Target, an acyl carrier protein from Streptomyces: MDNTYERLVDILTDKFEIPAAHIDPQATLGELELDSLSAVELFVTLQDHYDVELDDSYASPDTSLETLASLVGTQLAAVRADRQ
Starting binder, an antibody Fv with heavy chain (H:) and light chain (L:): VH: QVQLTESGPGLVAPSQSLSITCTVSGFSLTVNEIHWVRQPPGKGLEWLVVIKVNNVKDYNSALKSRLSISKDNSKSQVFLKMNSLQTDDTAMYYCARSVSMAYWGQGTTLTVSS VL: DIELTQSPATLSVTPGDSVSLSCRASQSVLLKLHWYQQKSHESPRLLIKYASRLVSGIPSRFSGSGSGTDFTLSINSVETEDFGMYFCQQQRKYPYTFGGGTKLEIK

Structure prediction before any mutation:
Amino acid sequence: MDNTYERLVDILTDKFEIPAAHIDPQATLGELELDSLSAVELFVTLQDHYDVELDDSYASPDTSLETLASLVGTQLAAVRADRQ
Amino acid sequence: QVQLTESGPGLVAPSQSLSITCTVSGFSLTVNEIHWVRQPPGKGLEWLVVIKVNNVKDYNSALKSRLSISKDNSKSQVFLKMNSLQTDDTAMYYCARSVSMAYWGQGTTLTVSS
Amino acid sequence: DIELTQSPATLSVTPGDSVSLSCRASQSVLLKLHWYQQKSHESPRLLIKYASRLVSGIPSRFSGSGSGTDFTLSINSVETEDFGMYFCQQQRKYPYTFGGGTKLEIK
């Protein structure tokens, strides 16, 4: 299983051009100044990367990156088990 | 291959209840949500309800008092019930899989007529 | 409820023409806007998800653009199999809602 947190960091630094110095596991989407539209773009990017549909209803400005990675990772594990 | 199939009564009298079943194959209800959508003849689409993987349900508020939804994951079935039918509930009823509703059943026709 | 207004209601074209269909939302739906095709006596078929993302298996002559409240579905060089109804749908807020549709018909 890929490290979902590392994938999030790659997307945030590459696609959203967020400085790596601002990124740590406890940083929230709001603290990184990701608005609602950017948050949807983040989820769509993750969906393309993993070739799955993800439920983004859990995401809010208060969601930390480590919480987001955990929620995404749980969904990925469930989808992969179902595909087996 | 992914497949959804609706089954229902076809013809129902006014004031009675609708019960329709969505039977799915090629995927599990433990990781996929199911939506119900209806389409009156010659008209547009109306979203009715979703049942999510964790059994959370969200209803179209205009119809919430008349709708109920449940599922049986082991039987791969989702059940929709609608009470107090009126003639304007006549429509094709579809079930659809996933958040973006990429997979749809063929639909089942409900006619509400005396 | 988020209202989606599609225009025009009917679009009459000759095969080979290029067309654009409009969908406007009464409030922002971000990118959570999807486009469906529905031919007579068939279930809706997803064409475009999240405003601009082409679904696997859909011809590349279909494309989508927009965000927020103003969205466009474009068909470059319409083919005879493209005639039918086109609906937009938002999935930002419950109840999920559909537009009234645009009928694409042969001139």

Acyl carrier proteins ferry growing acyl chains during fatty acid and polyketide synthesis. Every structure and every binding outcome described here is computed; none has been measured. Residues are numbered sequentially along each chain, not by an antibody scheme.

The site on the target combines a greasy strip (L37, V40, V44, A78) with many acidic residues (E41, D48, E53, D55, D56, D82). In the starting design, the light chain covers most of the strip: L:L30 and L:L31 pack on target L37 and V40, and L:Y50 packs on target V44. L:K32 and L:R53 form salt bridges with target D56 and D48. The heavy chain reaches target A78 and D82 through H:V31, while H:S98, H:V99 and H:S100 hydrogen-bond to target E53, H:V99 through its backbone. This is the first working design.

## Mutant 1: L:Y50->S

As a result of L:Y50->S, affinity toward the target is predicted to be lost, by a large margin, and the starting design remains the working design. L:Y50, in CDR-L2, lays its ring against target V44. With serine there, the model finds no placement it trusts. A likely reason is size: serine is too small and polar to replace an aromatic ring on a greasy surface.

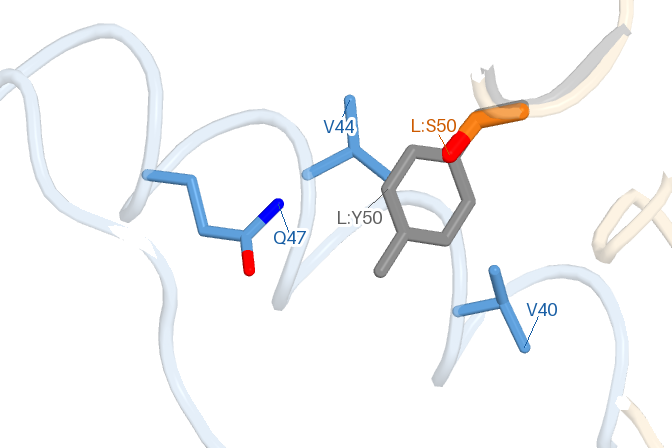
L:Y50->S laid onto the earlier design's pose, near target V40, V44 and Q47, with the old side chain gray, the new one orange and the target blue. Only one of the repeated predictions is pictured each time, with dashes for its possible hydrogen bonds; some don't hold up in repeat predictions, and the text doesn't count them.

## Mutant 2: H:S28->I, H:S98->R, L:R53->M

If these three substitutions are tested together, the mutant is predicted to come out behind the working design, which stands. H:S28 only grazes target D82, H:S98 hydrogen-bonds to target E53, and L:R53 packs on target V44 while pairing with target D48. None of the new side chains is placed reliably. Methionine cannot form the salt bridge to D48, which may contribute, but the three effects are not separated.

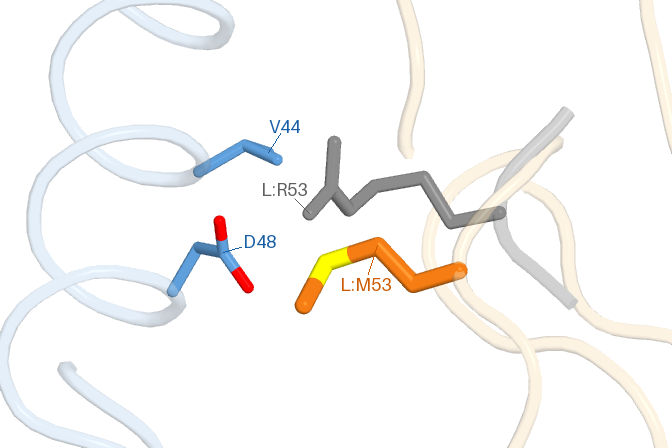
L:R53->M beside target V44 and D48.

## Mutant 3: H:S28->Y, H:V31->L, H:V99->N

If H:S28->Y, H:V31->L and H:V99->N were made, predicted binding would probably be severely compromised, so the working design is unchanged. H:V31, in CDR-H1, packs on target A78 and D82; H:V99, in CDR-H3, offers its backbone to target E53. The mutant's interface cannot be modelled with confidence. Asparagine brings polarity where valine was greasy, a possible cost, though the contacts do not show which substitution matters most.

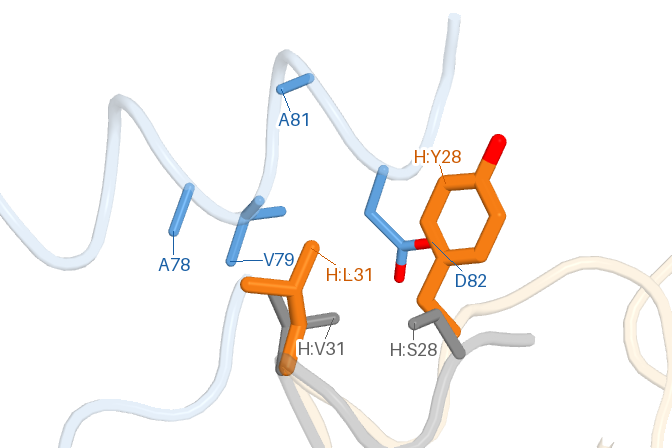
H:V31->L and H:S28->Y near target A78, V79, A81 and D82.

## Mutant 4: H:S28->R, L:K32->A, L:K49->Q

From what the model says, H:S28->R, L:K32->A and L:K49->Q together likely diminish binding greatly, and the mutant is not carried forward. L:K32, in CDR-L1, packs on target V40 and forms a salt bridge with target D56. L:K49, in the framework, has no lasting contact, and H:S28 has only a marginal one. The new pose is unreliable. The clearest suspect is L:K32->A, since alanine has no charge to offer D56.

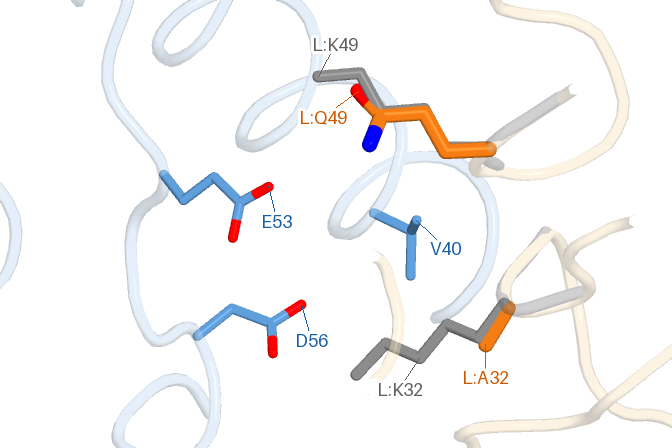
L:K32->A and L:K49->Q laid onto the earlier design's pose, near target V40, E53 and D56.

## Mutant 5: L:L31->M

Let's talk about L:L31->M. It is predicted to hurt binding to the target badly, and the working design stays as it was. L:L31 sits in CDR-L1 and packs on target L37, V40 and E41. Methionine is also greasy and of similar size, yet the model cannot settle its position. Its more flexible chain may fill this spot less well, but the old contacts alone do not explain so large a loss.

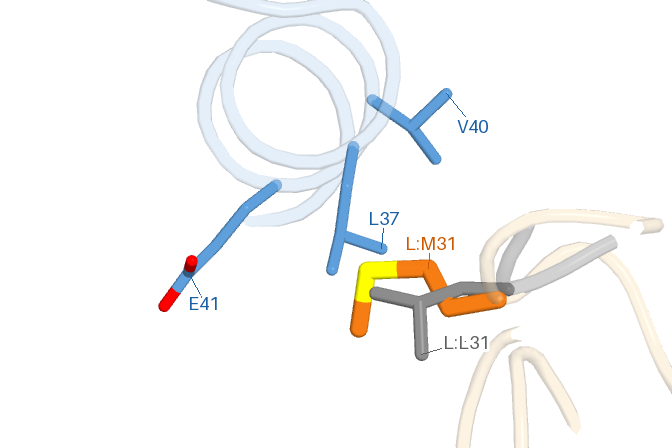
L:L31->M near target L37, V40 and E41.

## Mutant 6: H:N54->Y, H:V99->M, L:K32->V

With H:N54->Y, H:V99->M and L:K32->V, the predicted hold of the binder on the target loosens greatly, so the mutant is dropped. H:N54, in CDR-H2, lightly touches target Y58; H:V99 bonds to target E53 through its backbone; L:K32 pairs with target D56. No dependable contacts replace these. As with alanine earlier, valine at L:32 removes the charge facing D56, which plausibly contributes within this mixed set.

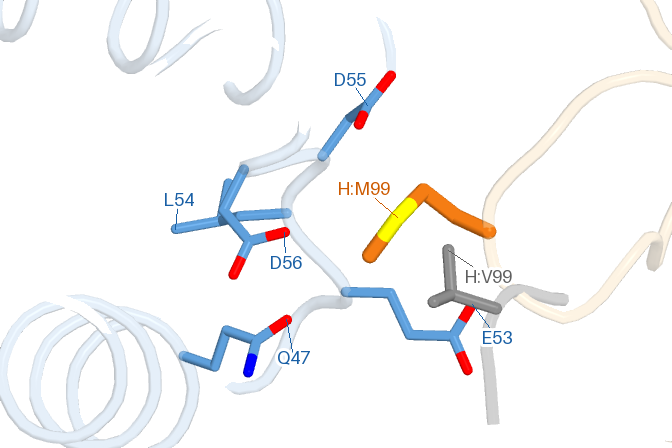
H:V99->M near target Q47, E53, L54, D55 and D56.

## Mutant 7: H:N32->R, L:L30->M, L:Y50->K

As a result of H:N32->R, L:L30->M and L:Y50->K, affinity is predicted to be lost heavily; the working design is kept. H:N32 makes only a faint contact with target D82. L:L30 packs on target S36, L37 and V40, and L:Y50 on target V44. The model gives no trustworthy arrangement for the replacements. Lysine, like serine before it, lacks the aromatic ring at L:50, a likely part of the problem.

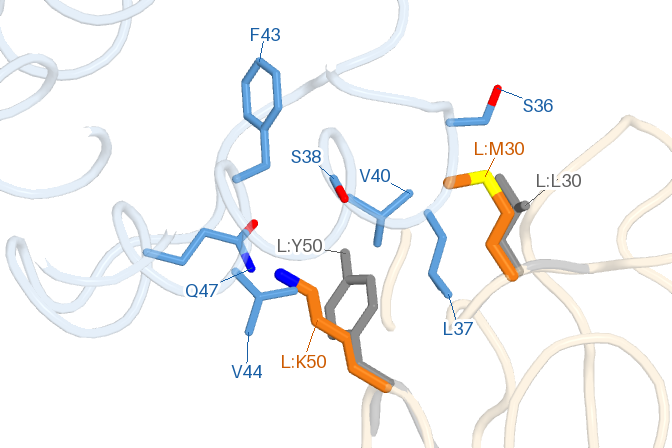
L:Y50->K and L:L30->M laid onto the earlier design's pose, near target S36, L37, V40, F43, V44 and Q47.

## Mutant 8: H:V99->Y, H:S100->R, L:L31->Y

If H:V99->Y, H:S100->R and L:L31->Y are tested, the mutant is predicted to come out far behind the working design, which is retained. H:V99 and H:S100 both bond to target E53, and L:L31 packs on target L37, V40 and E41. All three new side chains are much larger, and none is confidently placed. Crowding is the simplest inference: arginine's charge should suit E53, so charge alone does not account for the result.

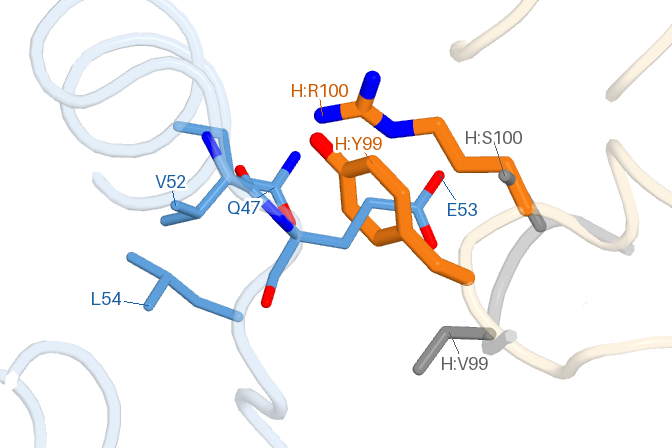
H:V99->Y and H:S100->R laid onto the earlier design's pose, near target Q47, V52, E53 and L54.

## Mutant 9: H:S98->N, H:V99->I, L:L31->I

If H:S98->N, H:V99->I and L:L31->I were made, binding would probably be improved, according to the prediction. This mutant becomes the working design. H:I99 keeps the backbone bond to target E53 and adds packing on target E53 and D55. In exchange, H:N98 only brushes E53, where serine had a hydrogen bond; L:I31 keeps target L37 and V40 but loses E41; and L:L30 loses V40. The extra greasy surface of H:I99 may outweigh these losses, but no single substitution is isolated.

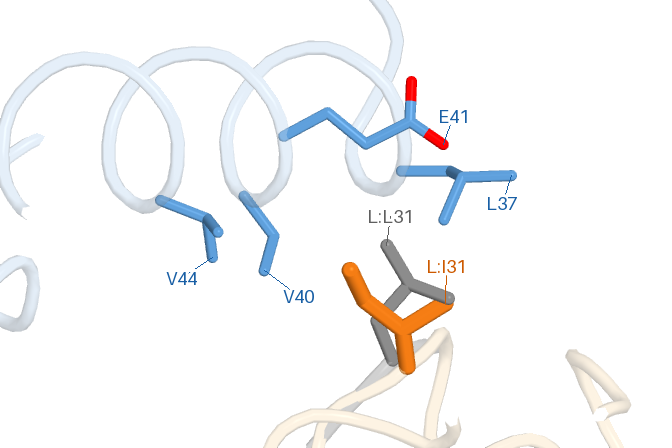
L:L31->I near target L37, V40, E41 and V44.

## Mutant 10: H:N32->S, L:L30->F, L:R53->G

From what the model says, H:N32->S, L:L30->F and L:R53->G likely diminish binding strongly, and the working design does not change. H:N32 barely meets target D82, L:L30 packs on target S36 and L37, and L:R53 packs on target V44 and pairs with target D48. The mutant has no reliable pose. Glycine removes both the charge and the bulk of L:R53, a probable but unisolated cause.

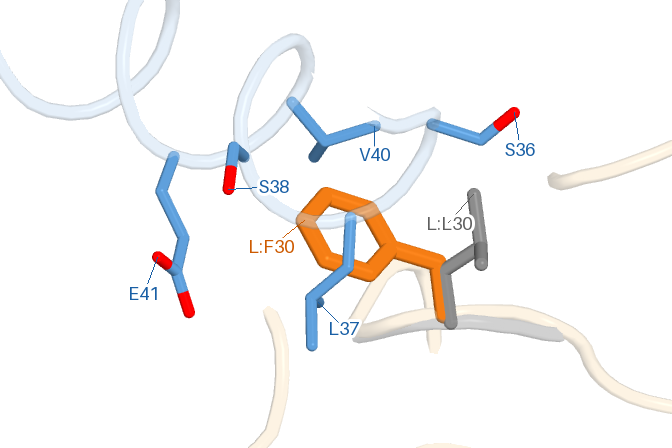
L:L30->F laid onto the earlier design's pose, near target S36, L37, V40 and E41.

## Mutant 11: H:S28->R, H:I99->L, L:I31->S

Let's talk about H:S28->R, H:I99->L and L:I31->S. Together they are predicted to hurt binding to the target badly, so the previous mutant's changes are not extended. H:I99 bonds to target E53 and packs on E53 and D55; L:I31 packs on target L37 and V40. Neither replacement can be placed with confidence. Serine is small and polar, a poor match for L37 and V40, and this may explain part of the loss.

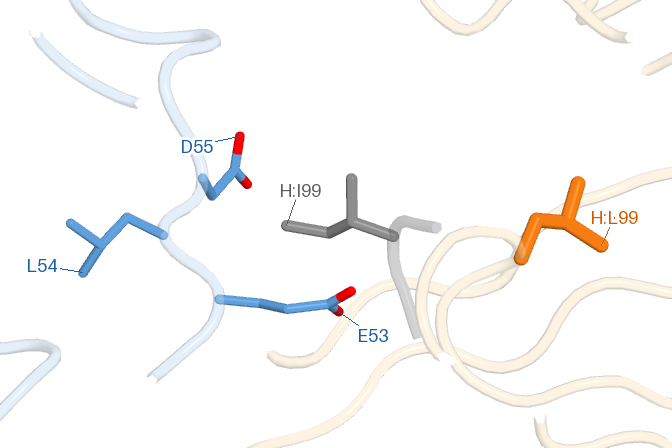
H:I99->L laid onto the earlier design's pose, near target E53, L54 and D55.

## Mutant 12: H:D58->G

With H:D58->G, the predicted hold of the binder on the target tightens, and the mutant becomes the working design. H:D58, in CDR-H2, has no lasting contact with the target, and neither does the glycine. The one gain is elsewhere: H:I99 now also packs on target L54. Direct contacts therefore explain little. Removing a negative charge from a binder that faces an acidic site may help at a distance.

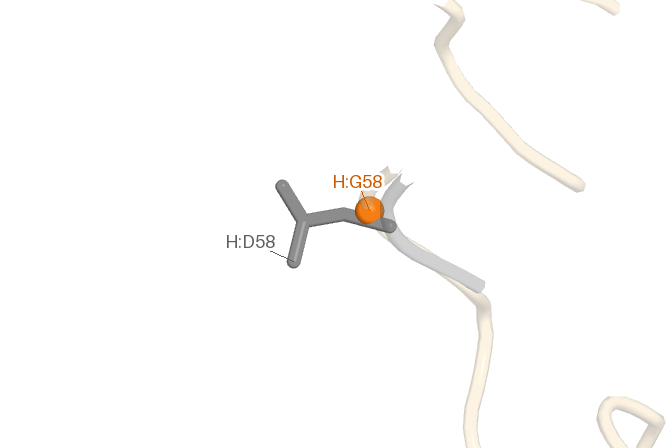
H:D58->G, with no target residue close enough to be drawn.

## Mutant 13: L:V55->A

As a result of L:V55->A, affinity is predicted to be neither gained nor lost to any clear degree, and the substitution is not carried forward. L:V55 lies in CDR-L2 without a steady contact to the target, and alanine is the same. Trimming a side chain that does not take part in the interface would be expected to matter little.

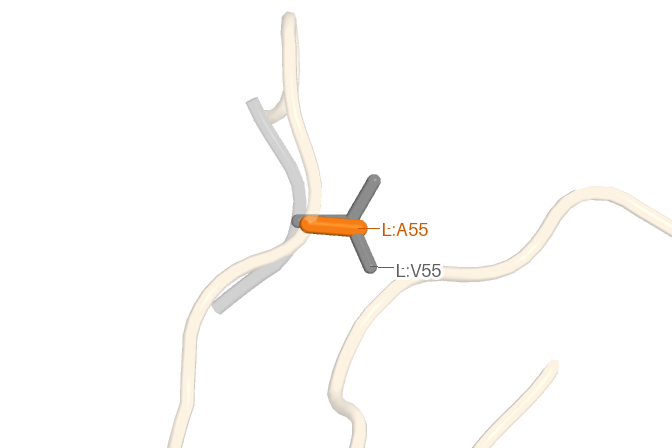
L:V55->A, with no target residue close enough to be drawn.

## Mutant 14: L:R92->Q

If L:R92->Q is tested, it is predicted to come out about level with the working design, which is kept. L:R92, in CDR-L3, makes only a slight contact with target S36, and glutamine makes none that lasts. L:R53 also ends up close to target K15, which carries the same charge. So little contact is at stake that a near-neutral result is unsurprising.

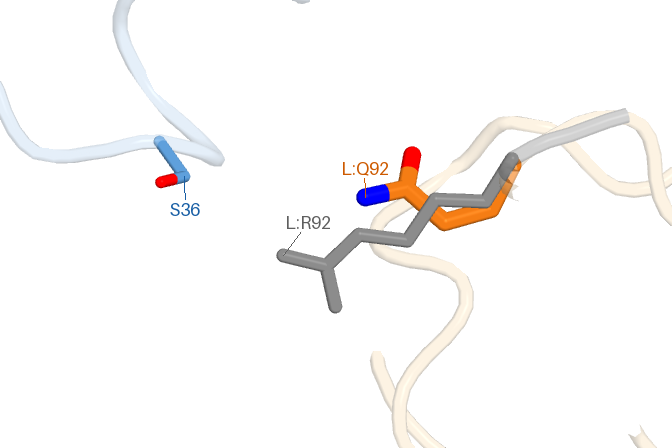
L:R92->Q near target S36.

## Mutant 15: H:V53->G

If H:V53->G were made, binding would probably be left about as it was, and the working design stays in place. Neither H:V53, in CDR-H2, nor its glycine replacement holds a steady contact with the target. Elsewhere, H:I99 loses its packing on target L54, and L:R53 again sits near the like-charged K15. The level prediction suggests that the L54 contact is not decisive by itself.

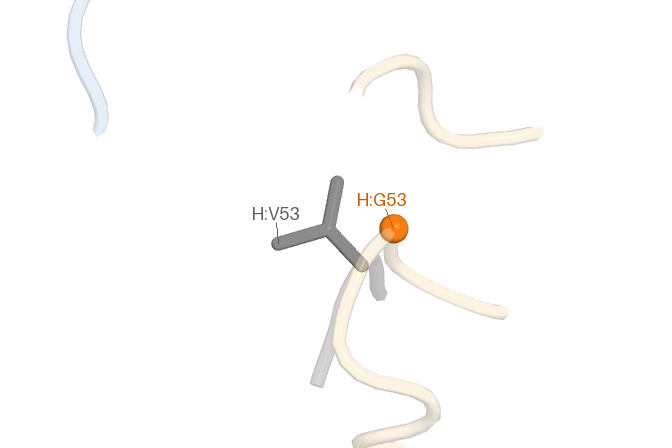
H:V53->G, with no target residue close enough to be drawn.

## Mutant 16: H:N54->M, L:I31->V, L:Y50->K

From what the model says, H:N54->M, L:I31->V and L:Y50->K together likely diminish binding greatly, so none is adopted. In the working design H:N54 hydrogen-bonds to target Y58, L:I31 packs on target L37, V40 and E41, and L:Y50 packs on target V44. The mutant's own contacts cannot be modelled dependably. Losing the ring at L:50 is again a reasonable suspect, though not an isolated one.

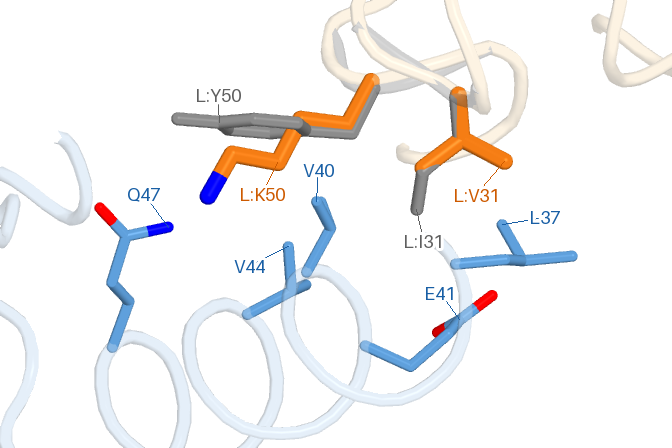
L:I31->V and L:Y50->K laid onto the earlier design's pose, near target L37, V40, E41, V44 and Q47.

## Mutant 17: H:N32->Y, H:N54->V, L:K93->N

Let's talk about H:N32->Y, H:N54->V and L:K93->N. Together they are predicted to help binding to the target, and the mutant becomes the working design. H:Y32 gains light contact with target V79, D82 and R83, and H:S28 gains a backbone hydrogen bond to D82. Against that, H:V54 only skims target Y58, where asparagine had a hydrogen bond, and H:K52 loses its bond to target S57. L:93 has no steady contact before or after. The larger, aromatic H:Y32 may account for some of the gain, but the set is not separated.

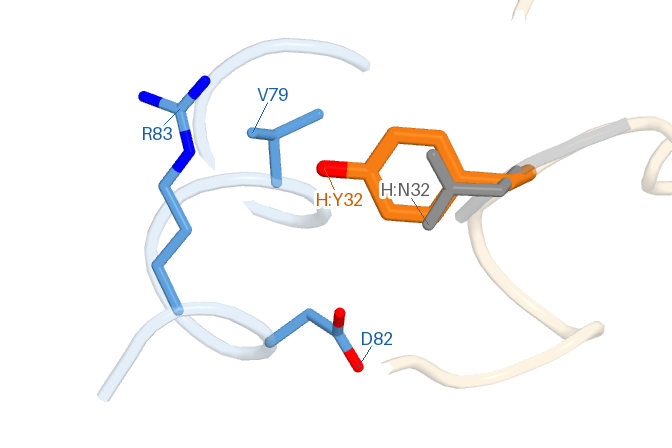
H:N32->Y near target V79, D82 and R83.

## Final design

The last mutant is the overall best, predicted to bind far better than the starting design: VH: QVQLTESGPGLVAPSQSLSITCTVSGFSLTVYEIHWVRQPPGKGLEWLVVIKVVNVKGYNSALKSRLSISKDNSKSQVFLKMNSLQTDDTAMYYCARNISMAYWGQGTTLTVSS VL: DIELTQSPATLSVTPGDSVSLSCRASQSVLIKLHWYQQKSHESPRLLIKYASRLVSGIPSRFSGSGSGTDFTLSINSVETEDFGMYFCQQQRNYPYTFGGGTKLEIK

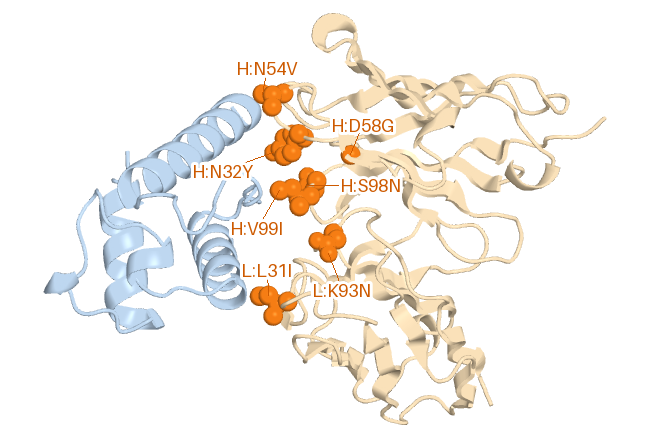
The whole final complex, with the target in pale blue, the binder in pale orange and the side chains that differ from the start as orange spheres.

## What this target wants from a binder

The predictions favor a greasy light-chain surface over target L37, V40 and V44. L:50 should be aromatic: serine alone fails there, and lysine fails in two mixed sets. L:31 accepts leucine or isoleucine, while methionine alone is predicted to be costly. L:30 is best left as leucine, although methionine and phenylalanine were tried only in company.

Around that surface, positive charge suits the acidic residues. The predictions favor lysine at L:32, facing target D56, and arginine at L:53, facing target D48; every mutant without one of these charges falls behind, always alongside other changes.

On the heavy chain, H:99 favors isoleucine, which packs beside target E53 and D55 while its backbone bonds to E53. Asparagine, methionine, tyrosine and leucine all appear in losing sets. H:98 and H:100 seem to want small or modest polar side chains, since arginine at either accompanies a loss. H:31 is best kept as valine, and tyrosine at H:32 is promising but unproven alone.

What to avoid, then, is losing the ring at L:50, neutralizing L:32 or L:53, and crowding the loop around target E53. A negative charge at H:58 is also better removed, the one gain here that rests on a single substitution.